The binder, a nanobody, covered a surface of the addiction module toxin RelE from the Microgenomates group that was built from the N-terminal strand and two helices. Hydrophobic side chains lay between these elements, with polar and charged groups around the rim.

Target sequence: MYKIVYYENDHGDVPVSDFLDKQNSKVQTKIIKHVSLLAKEGRNLRRPYADYLRDGMYELRVKFSPNEYRMLYFFFQRTDIVITHGFVKKTDQVPESEVLKALKYKLDYERRNKNEQRLLQK

Starting nanobody: EVQLVESGGGLVQPGGSLRLSCAASGFNFIIYDMSWVRQAPGKGLEWVSYISFDGDTTNYADSVKGRFTISRDNSKNTLYLQMNSLRAEDTASYYCARYSSSGKTLDVWGQGTLVTVSS

Predicted complex (target, then binder):
Amino acid sequence: MYKIVYYENDHGDVPVSDFLDKQNSKVQTKIIKHVSLLAKEGRNLRRPYADYLRDGMYELRVKFSPNEYRMLYFFFQRTDIVITHGFVKKTDQVPESEVLKALKYKLDYERRNKNEQRLLQK
Amino acid sequence: EVQLVESGGGLVQPGGSLRLSCAASGFNFIIYDMSWVRQAPGKGLEWVSYISFDGDTTNYADSVKGRFTISRDNSKNTLYLQMNSLRAEDTASYYCARYSSSGKTLDVWGQGTLVTVSS
């Protein structure tokens, strides 16, 4: 089982929280159910629930009619899944801008956390 | 405004039971791991219990294991601590606390609720 971490920038902004705040409670519940599944399955989670994009980035797929939602994530230090942000998918493919945003967040997270130990793991 | 508010503290006899509640508001409760932390009079903070965002993983300090049960109701944005077989050493102010999004620190704290276990 992996630890779910939500990316936070150096100003305290949490893009996943901002995204979820825009969704109704039923959508939030389904997204969280899929995040729980991701925590349990980790690298074993496959289509139709997840897929690899590039450069260590993955997508978590959530369908809630009429919309398709994506949460982008990466693995960190064998124990953590870091979710960078979420969006509503409006095209057949994940937009390049969303992948680039996730990669920017990944690099920022990795730079700030490369030598840290988690202080409160319980 | 991000807020945690504890309730349910009071005076109880040794061997008694008490249930603490923590009402969360102003943030997406359902994505955050939570803990209870206590502070006995004149002492430092002592971690008591942890629960994951989905409620599937829990952990307890050895001093309370088997007597205390942490739980959450994500539909009500509420964290709970059921305390059974209370002892004098459980006398403390009890705080609910939210883990940061990184999971490294506790970043939002309630004001605490006092539990006194006394004959």

All structures and binding outcomes described here were computed, and none was measured. Residues are numbered sequentially along each chain, without an antibody numbering scheme. Each variant was made from and compared with the template, the best design up to that point, and all substitutions were in the binder.

With p.Phe53Leu + p.Ser101Phe + p.Ser102Phe, binding was expected to fall sharply. In the template, CDR2 Phe53 had rested against target Ile4, Ile32, Val35 and Ser36. In CDR3, Ser101 had hydrogen-bonded to the target's Tyr6 backbone and Glu8, while Ser102 grazed the same strand. The variant could not be placed reliably. Two new rings may have crowded the strand, but the smaller residue at 53 could also have contributed.

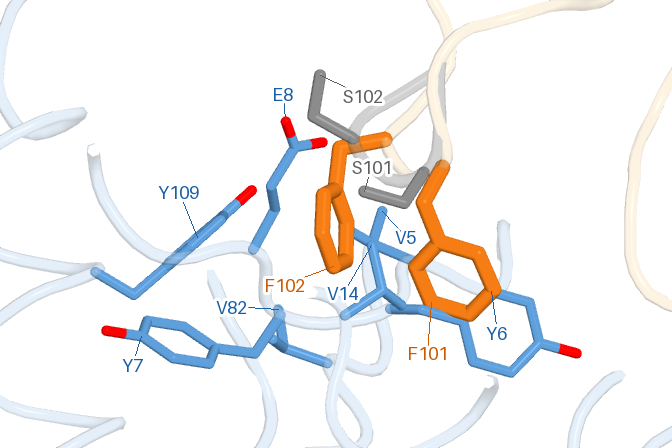
p.Ser101Phe and p.Ser102Phe laid onto the template's pose near target Val5, Tyr6, Glu8 and Val14, with old side chains gray, new ones orange and target residues blue. These views use one predicted model apiece and draw its polar contacts as dashes; some don't hold up in repeat predictions, and the text doesn't count them.

The predicted verdict on p.Ser35Gln + p.Asp56Glu + p.Ser101Leu was steady binding. CDR1 position 35 remained peripheral, and Glu56 in CDR2 lost the salt bridge that aspartate had made with target Lys40. Leu101 gave up the serine's hydrogen bonds but still packed against target Tyr6 and Val14. Nonpolar contact may have offset the polar losses. The template was kept.

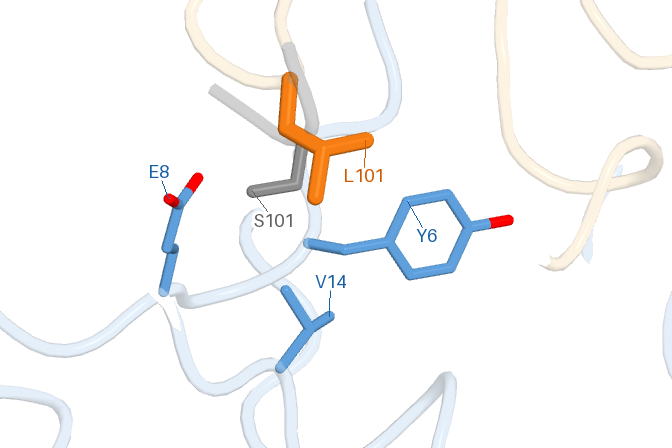
p.Ser101Leu beside target Tyr6, Glu8 and Val14.

Taken alone, p.Ser101Thr was predicted to help binding, and it entered the template. Threonine preserved the hydrogen bond to target Glu8 and the packing on Tyr6 and Val14, although the bonds to the Tyr6 backbone were absent from this model. Its added methyl group probably suited the nonpolar neighbors, while its hydroxyl still served the carboxylate.

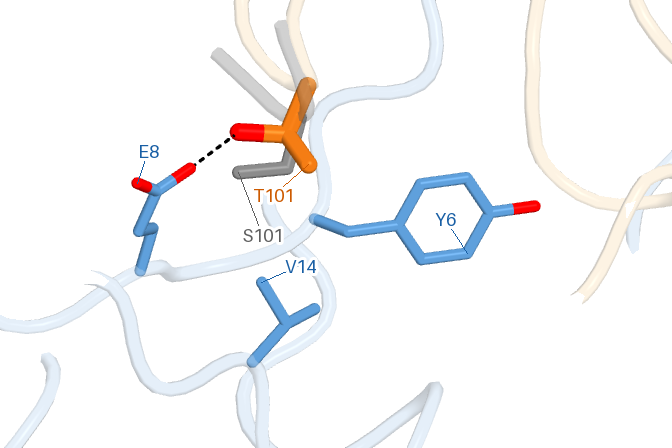
p.Ser101Thr with target Tyr6, Glu8 and Val14.

The pair p.Asp54Ser + p.Asp56Gly had no appreciable computed effect and was not retained. The two CDR2 aspartates had supplied a hydrogen bond to target Ser36 and the salt bridge to Lys40. Their smaller replacements only brushed target Ser36 and Met1, respectively. The binder also adopted a different pose, so the level result did not establish that those bonds were dispensable in the original one.

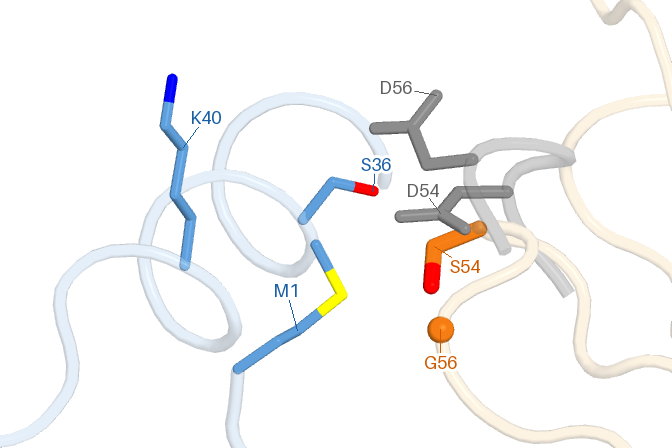
p.Asp54Ser and p.Asp56Gly with target Met1, Ser36 and Lys40.

Once p.Asp33Trp + p.Phe53Arg was introduced, expected binding dropped steeply, and no dependable complex emerged. Tryptophan removed a salt bridge between CDR1 and target Lys3 and added considerable bulk. Arginine put a charge where phenylalanine had met target Ile4, Ile32 and Val35. Burying a charge among such side chains is generally costly, though the two effects were not separated.

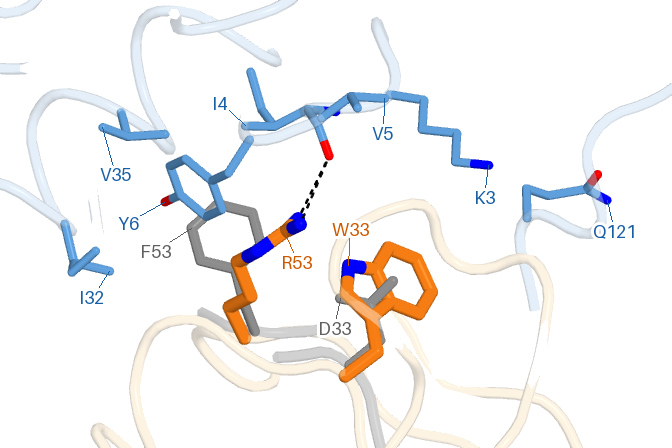
p.Phe53Arg and p.Asp33Trp among target Lys3, Ile4, Tyr6, Ile32 and Val35.

For p.Asn28Thr + p.Thr105Val, the modelled verdict was improved binding, and both substitutions were carried forward. Asn28 in CDR1 had hydrogen-bonded to target Asp21. Thr28 bonded to both Ser17 and Asp21 and packed on Ser17 and Leu20, a plausible fit for a short, partly polar side chain against a helix. CDR3 position 105 made no lasting target contact before or after, but an indirect contribution could not be excluded.

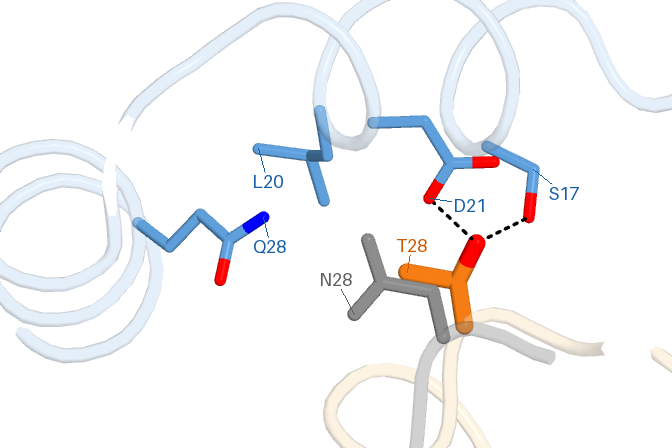
p.Asn28Thr with target Ser17, Leu20, Asp21 and Gln28.

The combination p.Thr28Val + p.Asp54Ser + p.Asp56Trp was predicted to hurt binding severely. Val28 resembled threonine in shape and packed on the same target helix, but had no hydroxyl for Ser17 and Asp21. Ser54 lost the hydrogen bond to target Ser36, and Trp56 lay against Ser36 and Lys40 without a salt bridge. Packing apparently could not replace polar bonds lost on both sides of the site.

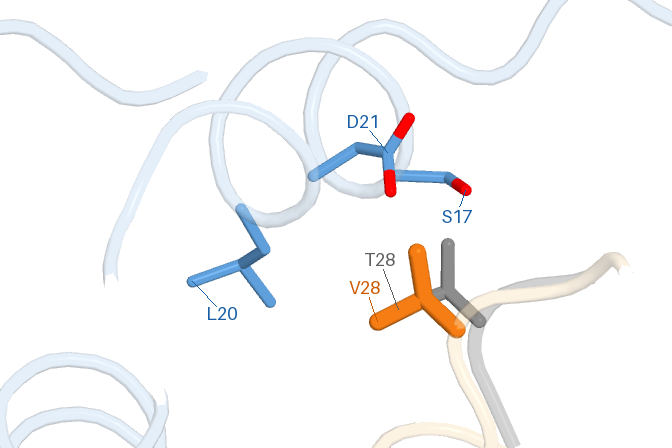
p.Thr28Val against target Ser17, Leu20 and Asp21.

The set p.Asp33Ser + p.Gly55Leu + p.Lys104Arg was computed to be favorable and became the template. Ser33 gave up the salt bridge to target Lys3, and CDR2 position 55 stayed out of steady contact. In CDR3, Lys104 had paired with target Glu116, whereas Arg104 paired with Asp80 and packed along Lys3. Binder Gly103 gained a backbone hydrogen bond to target Lys3, and Thr101 now bonded backbone to backbone with Tyr6. The loop seemed better seated on the strand, although no single substitution could be credited.

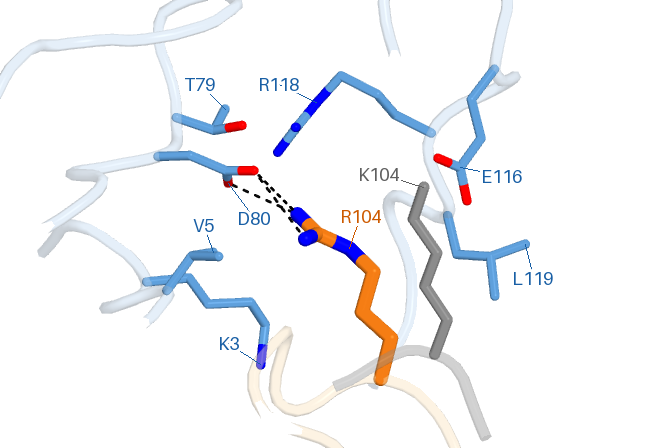
p.Lys104Arg with target Lys3, Thr79, Asp80 and Glu116.

With p.Ile30Phe alone, binding was expected to decrease greatly. The CDR1 isoleucine had packed on target Gln28 and Ile32, and the ring kept both while reaching Leu20 as well. Binder Ile31 gained a backbone hydrogen bond to target Tyr6, but Thr101 lost a bond to that residue's backbone. The larger side chain may have shifted the loops, so that wider contact came with a poorer fit.

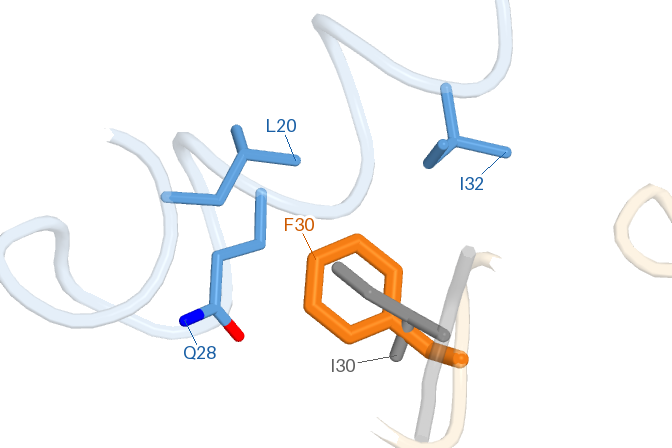
p.Ile30Phe with target Leu20, Gln28 and Ile32.

The predicted verdict on p.Thr28Asn + p.Thr101Val was much weaker binding. Asn28 kept the hydrogen bond to target Asp21 but lost Ser17. Val101 packed on target Tyr6, Glu8 and Val14 without threonine's hydrogen bonds. Binder Gly103 also let go of target Lys3, and Arg104 switched from Asp80 to Glu116. The hydroxyl at 101 may have helped hold this loop arrangement, though leucine had been tolerated in an earlier setting and the reversion at 28 could have shared the blame.

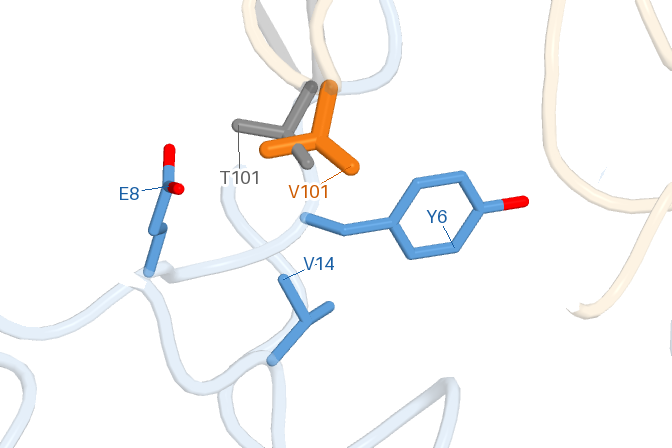
p.Thr101Val beside target Tyr6, Glu8 and Val14.

In the models, p.Ser102His + p.Gly103Tyr did serious harm to binding. Ser102 had lightly touched the target's N-terminal strand, and Gly103 had bonded to Lys3 through its backbone. His102 instead met target Tyr109, Tyr103 only skimmed Glu116 and Leu120, and neighboring Thr101 lost its bonds to the target's Tyr6 backbone. Bulky residues apparently kept CDR3 from lying close to the strand.

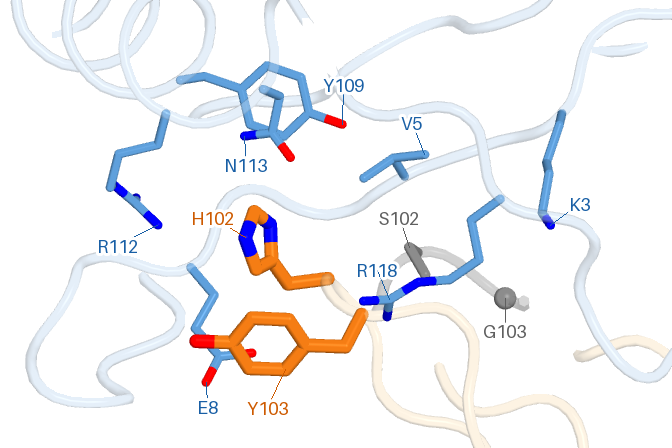
p.Ser102His and p.Gly103Tyr with target Lys3, Val5, Glu8 and Tyr109.

The pair p.Tyr32Asn + p.Ser102Pro was computed to be strongly unfavorable, leaving the binder without a credible placement. Both original residues had made only glancing contacts, CDR1 Tyr32 with target Val14 and Ser17, and Ser102 with Lys3 through Val5, which explained little. Proline restricts the backbone and lacks an amide hydrogen, so it may have distorted CDR3, while the tyrosine may have supported the binder's own loops.

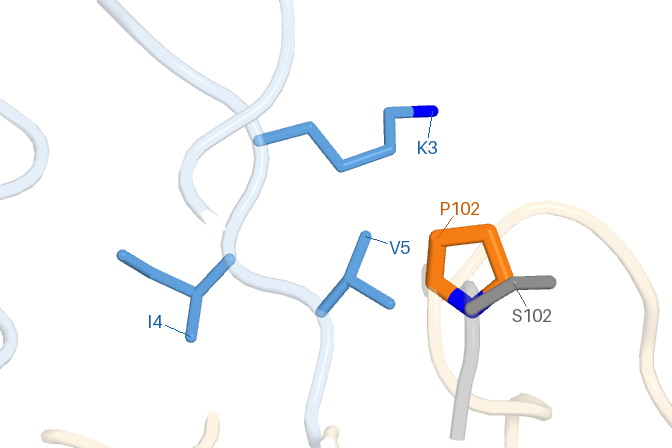
p.Ser102Pro next to target Lys3, Ile4 and Val5.

When p.Asp54Asn was considered, binding was expected to decrease. Asparagine kept both the hydrogen bond and the packing with target Ser36, and binder Phe53 and Asp56 even gained contacts, so the contacts did not account for the decline. The lost negative charge, on a loop close to target Lys40, was one possible cause.

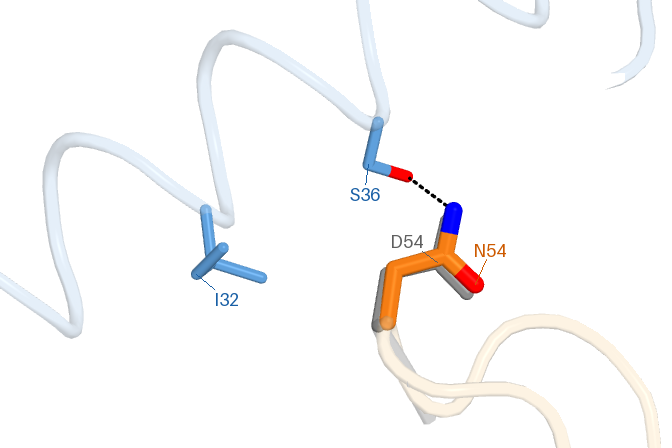
p.Asp54Asn with target Ile32 and Ser36.

The modelled verdict on p.Ile31Leu + p.Phe53His + p.Asp54Leu was worsened binding. Leu31 extended CDR1's contact from target Tyr6 to Val16, Ser17 and Leu20. His53 hydrogen-bonded to target Tyr6 but left Ile4, Ile32 and Val35, and Leu54 packed on Val35 and Ser36 without aspartate's hydrogen bond. The new contacts probably failed to repay the uncovering of the hydrophobic patch and the loss of the carboxylate.

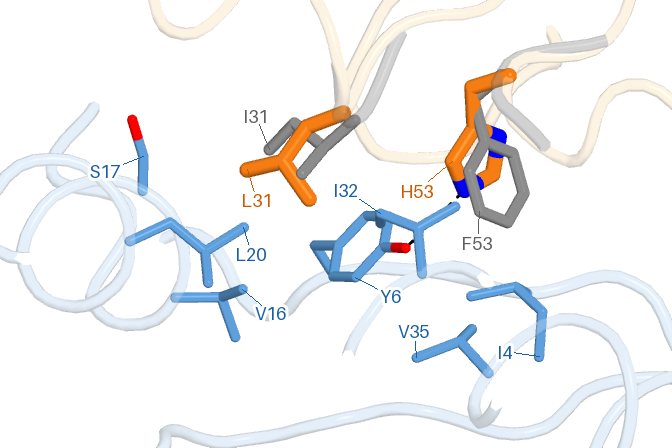
p.Ile31Leu and p.Phe53His among target Ile4, Tyr6, Val16, Leu20, Ile32 and Val35.

The set p.Ile31Tyr + p.Phe53Ile + p.Asp56Thr was predicted to hurt binding badly, and its position on the target was unresolved. It enlarged the residue against target Tyr6, removed the ring from the hydrophobic patch and withdrew the partner of Lys40. Any of these could have mattered.

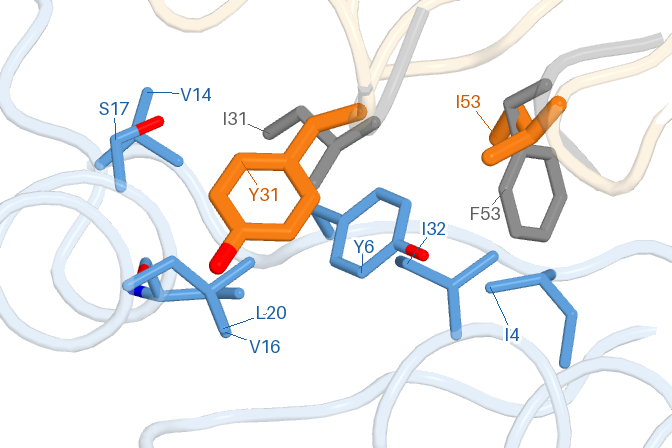
p.Ile31Tyr and p.Phe53Ile laid onto the template's pose near target Ile4, Tyr6, Leu20 and Ile32.

The best design overall therefore carried p.Asn28Thr + p.Asp33Ser + p.Gly55Leu + p.Ser101Thr + p.Lys104Arg + p.Thr105Val. It was predicted to bind far better than the starting nanobody, with a confidently modelled interface.

Final nanobody: EVQLVESGGGLVQPGGSLRLSCAASGFTFIIYSMSWVRQAPGKGLEWVSYISFDLDTTNYADSVKGRFTISRDNSKNTLYLQMNSLRAEDTASYYCARYSTSGRVLDVWGQGTLVTVSS

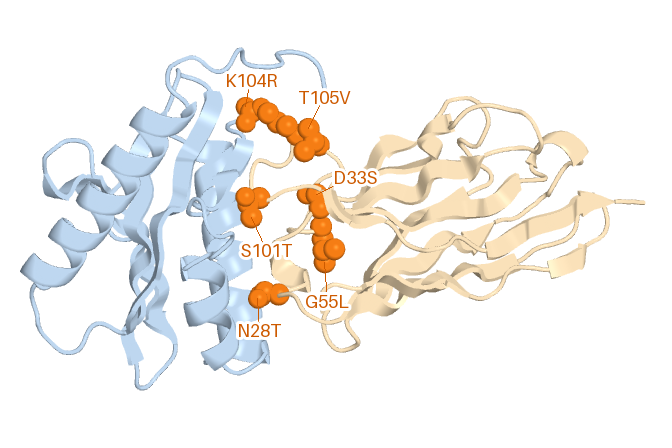
The whole final complex, with the target pale blue, the binder pale orange and side chains that differ from the start as orange spheres.

The predictions favored a closely fitted hydrophobic center: binder Phe53 on target Ile4, Ile32 and Val35, with isoleucines at 30 and 31 against target Ile32 and Tyr6. Around it they favored threonines, at 28 for target Ser17 and Asp21 and at 101 for Tyr6, Glu8 and Val14. Small residues at 102 and 103 accompanied backbone bonding to the target strand, and Arg104 reached target Asp80. Aspartate was preferred to asparagine at 54, opposite target Ser36, while the salt bridge from Asp56 to target Lys40 appeared less essential.

The predictions argued against phenylalanine at binder position 30. They also disfavored replacing Phe53, putting bulk or proline at 102, enlarging Gly103 and exchanging either interface threonine for valine, although these were seen only in combination with other substitutions. On this surface, added contact was a poor guide when it came at the expense of well-placed hydrogen bonds.